The target is a bacterial exonuclease.

Target sequence: MKMSYFHTLLAEVCTGVAPEVNAKALAWGKQYENDARTLFEFTSGVNVTESPIIYRDESMRTACSPDGLCSDGNGLELKCPFTSRDFMKFRLGGFEAIKSAYMAQVQYSMWATRKDAWYFANYDPRMKREGLHYVVVERDERYMANFDEMVPEFIEKMDEALAEIGFVFGEQWR

Starting nanobody (VHH), numbered sequentially rather than by an antibody scheme: DVQLQESGGGLVQAGGSLRLSCAASGSVSSFELMGWWRQAPGKEREFVARIGRKGYTYLADSVKGRFTISIDSAENTLALQMNRLKPEDTAVYYCFAVLGESYWGQGTQVTVSS

Modelled complex:
Amino acid sequence: MKMSYFHTLLAEVCTGVAPEVNAKALAWGKQYENDARTLFEFTSGVNVTESPIIYRDESMRTACSPDGLCSDGNGLELKCPFTSRDFMKFRLGGFEAIKSAYMAQVQYSMWATRKDAWYFANYDPRMKREGLHYVVVERDERYMANFDEMVPEFIEKMDEALAEIGFVFGEQWR
Amino acid sequence: DVQLQESGGGLVQAGGSLRLSCAASGSVSSFELMGWWRQAPGKEREFVARIGRKGYTYLADSVKGRFTISIDSAENTLALQMNRLKPEDTAVYYCFAVLGESYWGQGTQVTVSS
Repeated sequence: MKMSYFHTLLAEVCTGVAPEVNAKALAWGKQYENDARTLFEFTSGVNVTESPIIYRDESMRTACSPDGLCSDGNGLELKCPFTSRDFMKFRLGGFEAIKSAYMAQVQYSMWATRKDAWYFANYDPRMKREGLHYVVVERDERYMANFDEMVPEFIEKMDEALAEIGFVFGEQWR
Repeated sequence: DVQLQESGGGLVQAGGSLRLSCAASGSVSSFELMGWWRQAPGKEREFVARIGRKGYTYLADSVKGRFTISIDSAENTLALQMNRLKPEDTAVYYCFAVLGESYWGQGTQVTVSS
């Protein structure tokens, strides 16, 4: 668990305002997400349903927002890399080239949804051709065991910190 | 380039069993995902079952408990064991595989008579 992320989440709860992220990369991904999803359906033959936020349990403390739910039971994670250099790294290296942060995100999504496989797709609209590439990431039980341990500990520490300063998780939504 | 060929289709009575096989031009262990889809006359193609490289399986609700998907490494084939077949299982069954992109076979007809 990264301490800067911990403090960021505390600030969100206390202020009701989500932290600002890299606006250019976020805008790029949002701009092309629908095109990427459409092309993925066309090239893979798999149907994709847009997904709401999915909670792991009724506590609503652990959730993910898949980029889609696929008709073959898999989830979908779409990346529109801001640079074509990053797209080419993935296109040429495949599964082994998935950045560790993205792998952790995909594995967390499988943990949160209890699914055993996920499409990880990259789309780059600047490519003259072959602008979509994807792999299937399977559930890794080492990640699952780590999440089973770390997530409850993170939530407990967050609640302790909030209680110390007189806040309760959930106030950010009021 | 990847080529997939199904076999094992045919005519069978309701309640019977059938085993489909899919041969690949490359090693079946190299694919990230393999599976089966089917298409009945006048209907959309629908998912049946898939298996991942680590052996995780997922089956459509309509076939759970009746169908089993497996990889036979010795024969280099994907298999679909279909038990307790129903007339609504009648369809062309397609093998598919994923390795950077999706690959599809030509299909094999399964007909279940009542």

All structures and binding outcomes here are predicted by computation, and none has been measured at the bench.

## Variant 1: Y58P

Proline replaces binder Tyr58, a CDR2 residue that rests against target Asp72 and Gly73. The modelled interface deteriorates, and the starting design remains the incumbent. Pro58 only grazes target Asp116. Binder Trp37 gains contact with target Asp72, but binder Phe47 leaves target Ser71 and binder Arg45 loses its hydrogen bond to the target Gly45 backbone. The missing aromatic ring is a likely cause, perhaps along with proline's constrained backbone.

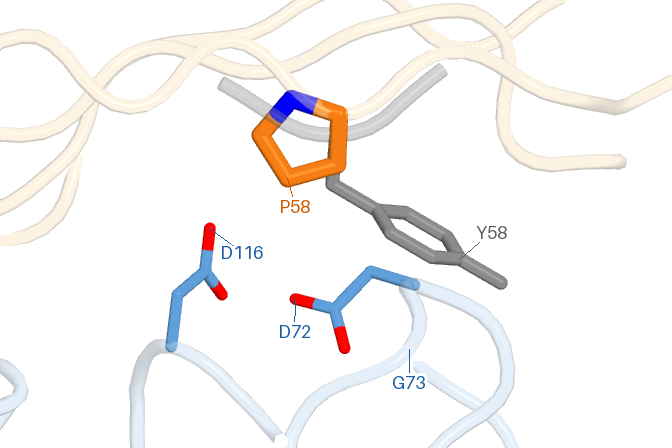
Y58P near target Asp72, Gly73 and Asp116, with the old side chain gray, the new one orange and target residues blue. These views use one predicted model apiece and draw its polar contacts as dashes; only those that persist from model to model count as bonds in the text.

## Variant 2: Y58V/F96L

Binder Tyr58, lying on target Asp72 and Gly73, becomes valine, while CDR3 Phe96, which brushes target Asp72 and Tyr119, becomes leucine. The pair badly underperforms in silico and is dropped. No reliable binding geometry emerges. Removing both rings may leave too little surface against the target's Asp72 loop, though neither mutation can be blamed individually.

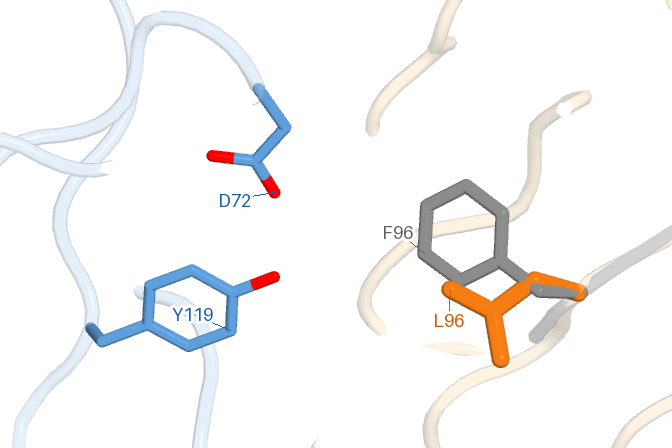
F96L near target Asp72 and Tyr119, with the variant superimposed on the earlier pose.

## Variant 3: F96I/G100A

Both mutations fall in the binder's CDR3, where Phe96 lightly touches target Asp72 and Tyr119, and Gly100 skims target His133 and Tyr134. Together they are expected to hurt severely, so the incumbent stays. The nanobody's placement becomes uncertain, leaving no contacts to interpret. Losing either the ring or glycine's flexibility could be responsible.

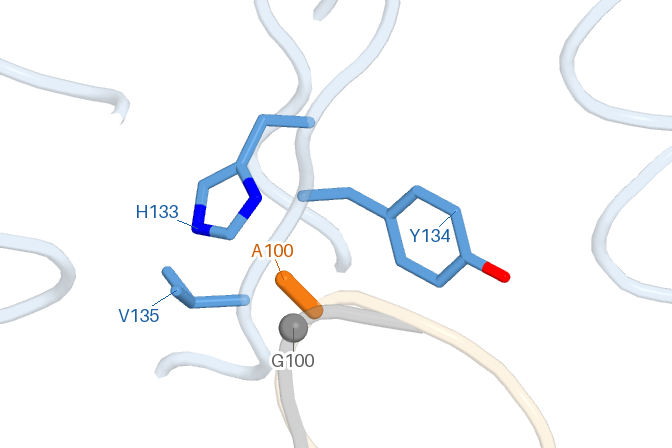
G100A near target His133, Tyr134 and Val135, with the variant overlaid on the earlier pose.

## Variant 4: Y58F

This mutation removes the hydroxyl from binder Tyr58, which sits against target Asp72 and Gly73. The modelled interface is essentially unchanged, and tyrosine is retained. Phe58 covers the same residues, suggesting that the ring does the useful work. Glycine leaves the target backbone exposed, which can suit a flat side chain.

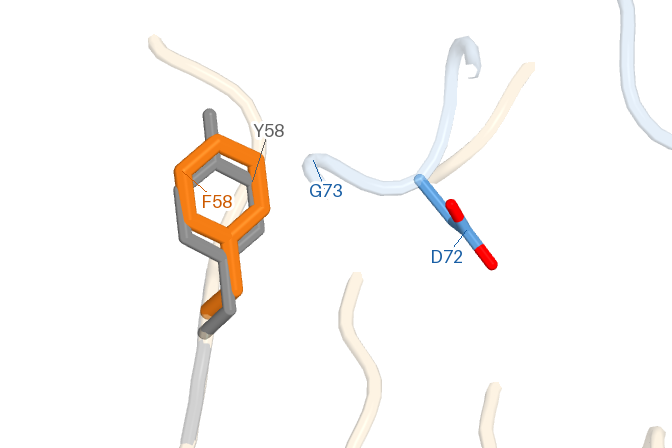
Y58F beside target Asp72 and Gly73.

## Variant 5: G100L

Binder Gly100, in marginal contact with target His133 and Tyr134, becomes leucine. The variant falls far short of the incumbent in silico and is discarded. It has no dependable docked arrangement. A branched side chain may fit poorly here or reshape CDR3, but there are no contacts to confirm either idea.

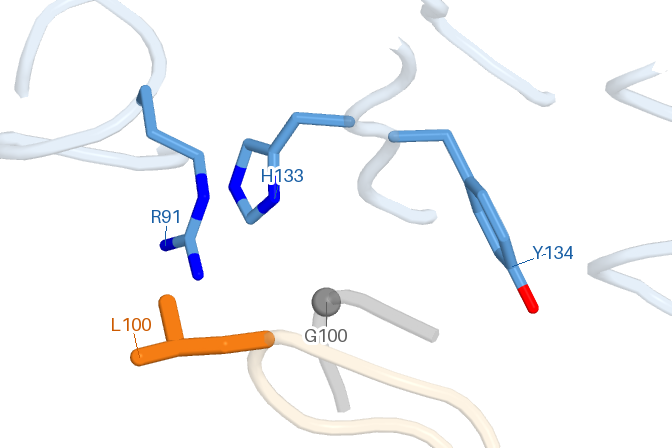
G100L with target Arg91, His133 and Tyr134.

## Variant 6: E101Q

Glutamine removes the negative charge of binder Glu101, a CDR3 residue that just reaches target Tyr134. The mutation is expected to make little difference and is not carried forward. Gln101 keeps the same glancing contact, so neutralizing this peripheral position seems insufficient to matter.

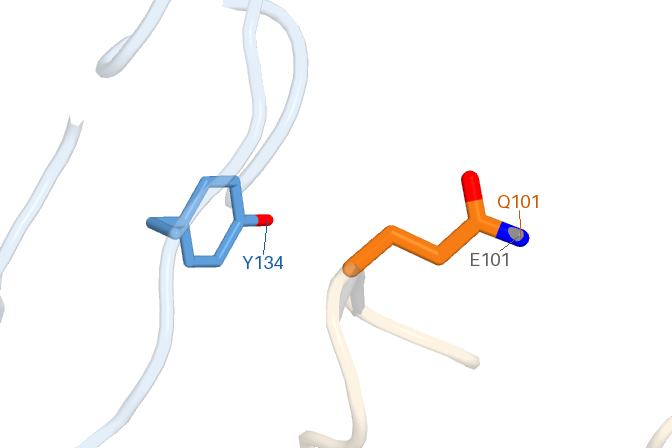
E101Q beside target Tyr134.

## Variant 7: F96W

Binder Phe96, only lightly touching target Asp72 and Tyr119, grows to tryptophan. The modelled interface improves, making this the new incumbent. Trp96 settles against target Asp72, probably because the larger ring spans a gap that phenylalanine leaves open. The gain comes even though binder Arg45 loses its hydrogen bond to the target Gly45 backbone and binder Val98 withdraws from target Val136.

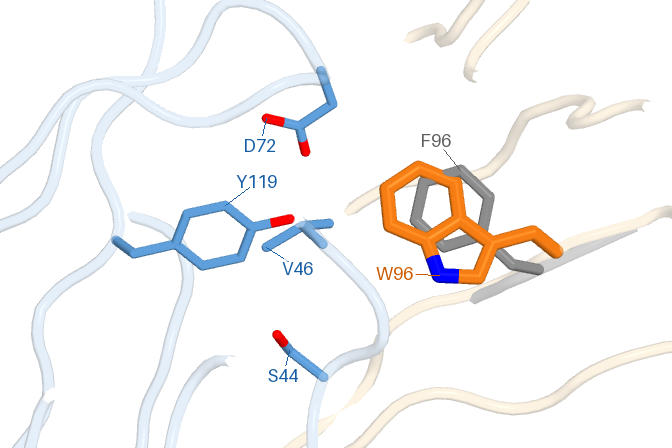
F96W among target Ser44, Val46, Asp72 and Tyr119.

## Variant 8: E101R

With Trp96 in place, arginine reverses the charge of binder Glu101, which grazes target Tyr134. This variant outperforms the incumbent in silico and replaces it. The contacts do not explain why: Arg101 still only grazes Tyr134, and the backbone of binder Ser102 loses its hydrogen bond to that residue. Longer-range attraction to the acidic target surface is one possibility, although merely removing the charge with glutamine had no clear effect.

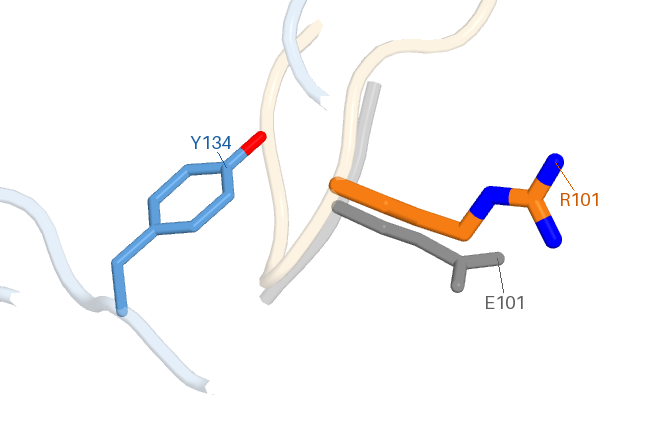
E101R beside target Tyr134.

## Variant 9: Y58F

Binder Tyr58, still resting on target Asp72 and Gly73, becomes phenylalanine in the F96W/E101R background. The variant performs about level with the incumbent in silico, so tyrosine stays. Phe58 preserves the packing, again implying that the hydroxyl is dispensable.

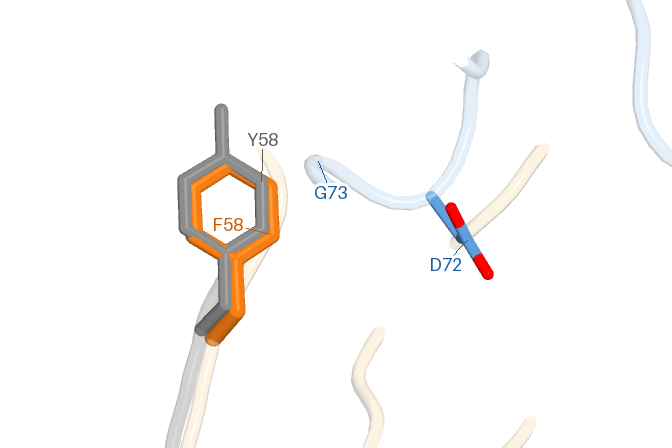
Y58F with target Asp72 and Gly73.

## Variant 10: R53I/Y56V

In the binder's CDR2, isoleucine replaces Arg53, whose backbone hydrogen-bonds to target Glu138. Valine replaces Tyr56, which lies against target Asp116 and Arg139 and hydrogen-bonds to target Glu141. The modelled interface deteriorates sharply, and neither mutation is kept. The nanobody docks differently, with Val56 against target Glu149 and Ile53 just reaching it. Losing tyrosine's packing and hydroxyl, arginine's charge, or both may release CDR2 from its acidic patch.

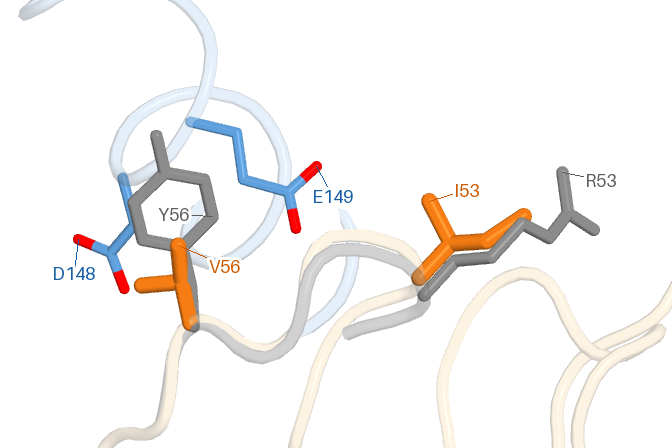
R53I/Y56V near target Asp148 and Glu149, with the old binder superimposed on the new pose.

## Variant 11: L33Q/G100F

Binder Leu33 in CDR1, which contacts target Val136, becomes glutamine, and binder Gly100, now skimming only target Tyr134, becomes phenylalanine. The combination is expected to help, and both mutations join the incumbent. Gln33 stays against Val136 and adds a hydrogen bond to target Asn74, while Phe100 lies on His133 and Val135 of a target strand. Either could supply the gain. Given leucine's poor showing at position 100, a flat ring may fit better than a branched chain, though the backgrounds differ.

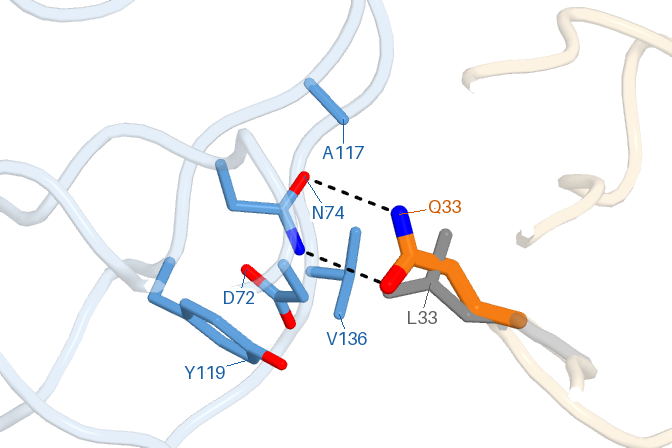
L33Q among target Asp72, Asn74, Ala117, Tyr119 and Val136.

## Variant 12: W96L

Leucine takes the place of binder Trp96, which leans on target Asp72. The variant underperforms in silico by a wide margin, so tryptophan remains. Leu96 makes no consistent contact with the target, and binder Ser102 loses its packing against target Ser44. Leucine appears too short to reach across, and the large ring may also support the rest of CDR3.

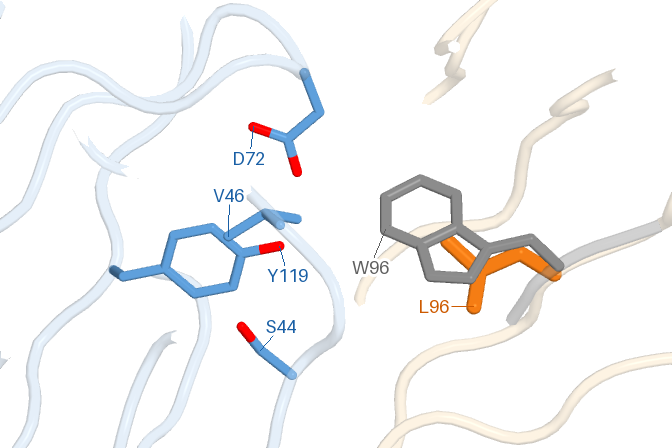
W96L among target Ser44, Val46, Asp72 and Tyr119.

## Variant 13: Y58R/S102Q

Binder Tyr58, on target Asp72 and Gly73, becomes arginine. Binder Ser102 in CDR3, which nestles against target Ser44 and hydrogen-bonds to its backbone, becomes glutamine. These mutations are expected to hurt greatly and are set aside. The complex cannot be modelled with confidence. Arginine may be a poor substitute for the ring despite the nearby aspartate, or glutamine may crowd the space that serine fits.

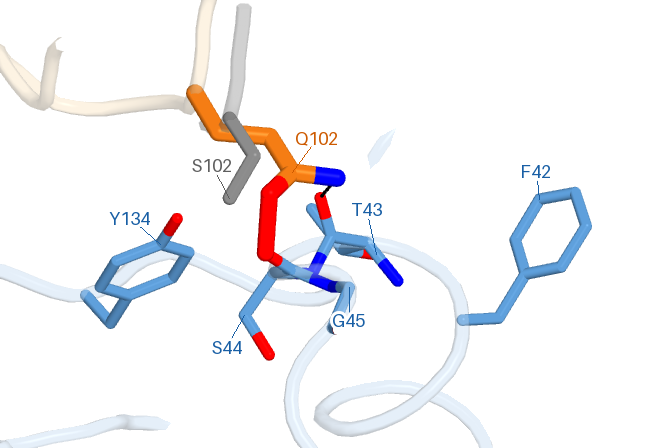
S102Q with target Phe42, Thr43, Ser44, Gly45 and Tyr134.

## Variant 14: W96G

Glycine removes the entire side chain of binder Trp96, which sits against target Asp72. The modelled interface deteriorates drastically, and the incumbent stands. No convincing placement is found. Together with the phenylalanine and leucine results, this suggests that position 96 needs a large aromatic surface.

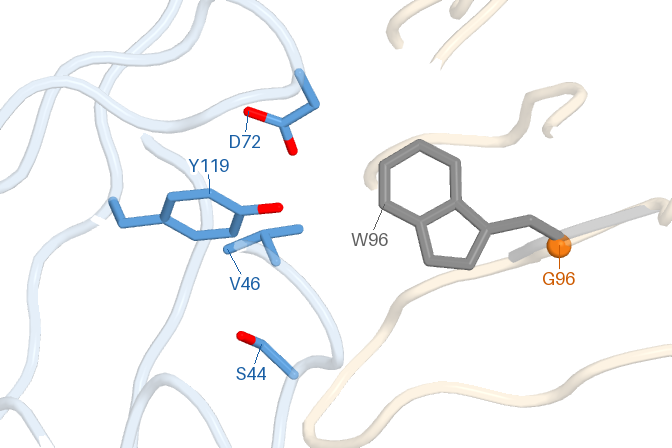
W96G near target Ser44, Val46, Asp72 and Tyr119, with the variant overlaid on the earlier pose.

## Variant 15: F100W

Binder Phe100, lying across target His133 and Val135, is enlarged to tryptophan. In silico the variant underperforms, and phenylalanine is kept. Trp100 holds on to His133 but loses Val135. Binder Val98 returns to target Val136 and binder Ser102 regains hydrogen bonding to target Tyr134, without making up the difference. The bulkier ring probably fits this strand less well and shifts the loop.

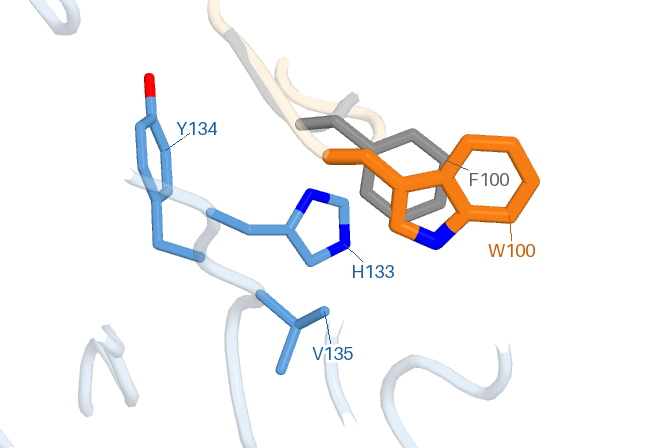
F100W beside target His133, Tyr134 and Val135.

## Variant 16: R50F

Phenylalanine replaces binder Arg50 in CDR2, which forms a salt bridge with target Asp116 and hydrogen-bonds to target Asn74 and the Asp72 backbone. The mutation is expected to hurt severely and is rejected. The nanobody no longer has a well-defined position, most likely because a nonpolar ring offers neither charge nor hydrogen-bond donors to this oxygen-rich site.

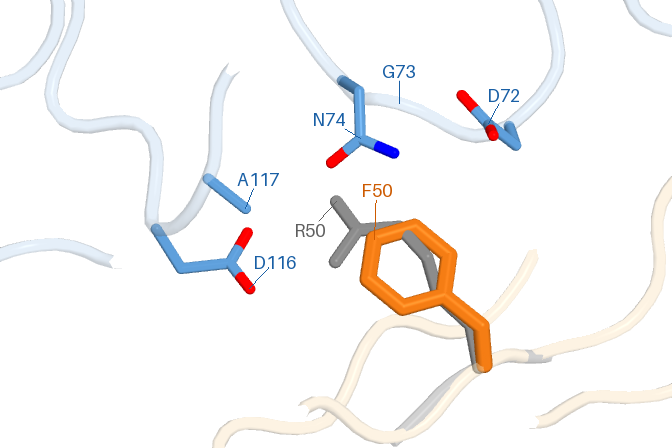
R50F near target Asp72, Gly73, Asn74, Asp116 and Ala117, with the variant superimposed on the earlier pose.

## Variant 17: R50N/S102T

Binder Arg50, linked to target Asp72, Asn74 and Asp116, becomes asparagine. Binder Ser102, which touches and hydrogen-bonds to target Ser44, becomes threonine. The pair underperforms heavily in silico, leaving the incumbent in place. There is no trustworthy pose to inspect. Asparagine is polar but probably lacks the necessary reach and charge, and threonine's added methyl could also contribute.

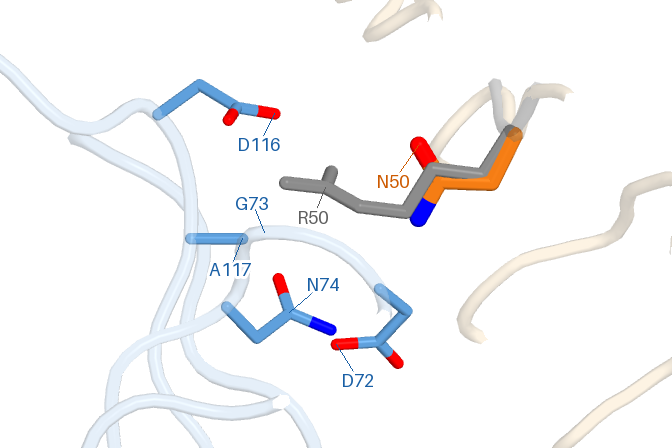
R50N near target Asp72, Gly73, Asn74, Asp116 and Ala117, with the variant overlaid on the earlier pose.

## The resulting design

The best design overall is L33Q/F96W/G100F/E101R. It far outperforms the starting nanobody in silico, and its interface is predicted with confidence.

Final sequence: DVQLQESGGGLVQAGGSLRLSCAASGSVSSFEQMGWWRQAPGKEREFVARIGRKGYTYLADSVKGRFTISIDSAENTLALQMNRLKPEDTAVYYCWAVLFRSYWGQGTQVTVSS

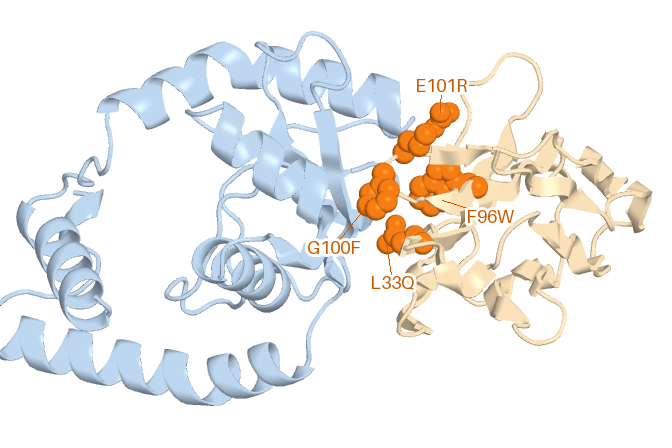
The whole final complex, with the target pale blue, the binder pale orange and side chains that differ from the start as orange spheres.

## What the predictions favor

The predictions favor aromatic side chains around the target loop from Ser71 to Gly73, supplied by binder Tyr58, Trp96 and the framework residues Trp37 and Phe47. Tryptophan is the best residue tried at position 96, while tyrosine and phenylalanine serve about equally at 58.

Beside that loop, the modelled interface favors polar partners: binder Arg50 for target Asp116 and Asn74, and binder Tyr56 for target Asp116, Arg139 and Glu141. The backbones of binder Arg53 and Lys54 hold target Glu138.

Along the target strand from His133 to Val136, binder Glu32 provides packing and a hydrogen bond to the backbone. Binder Gln33 offers an amide that also reaches target Asn74, and binder Phe100 a medium-sized ring, though their advantage over the starting residues is established only as a pair. Arginine is preferred at binder position 101, possibly for its charge, and the small binder Ser102 fits against target Ser44.

The predictions argue against shrinking binder Trp96, replacing Arg50 with a nonpolar ring, placing proline at 58, or using leucine or tryptophan at 100. The pairs Y58V/F96L, F96I/G100A, R53I/Y56V, Y58R/S102Q and R50N/S102T are also strongly disfavored, with each mutation's share unresolved.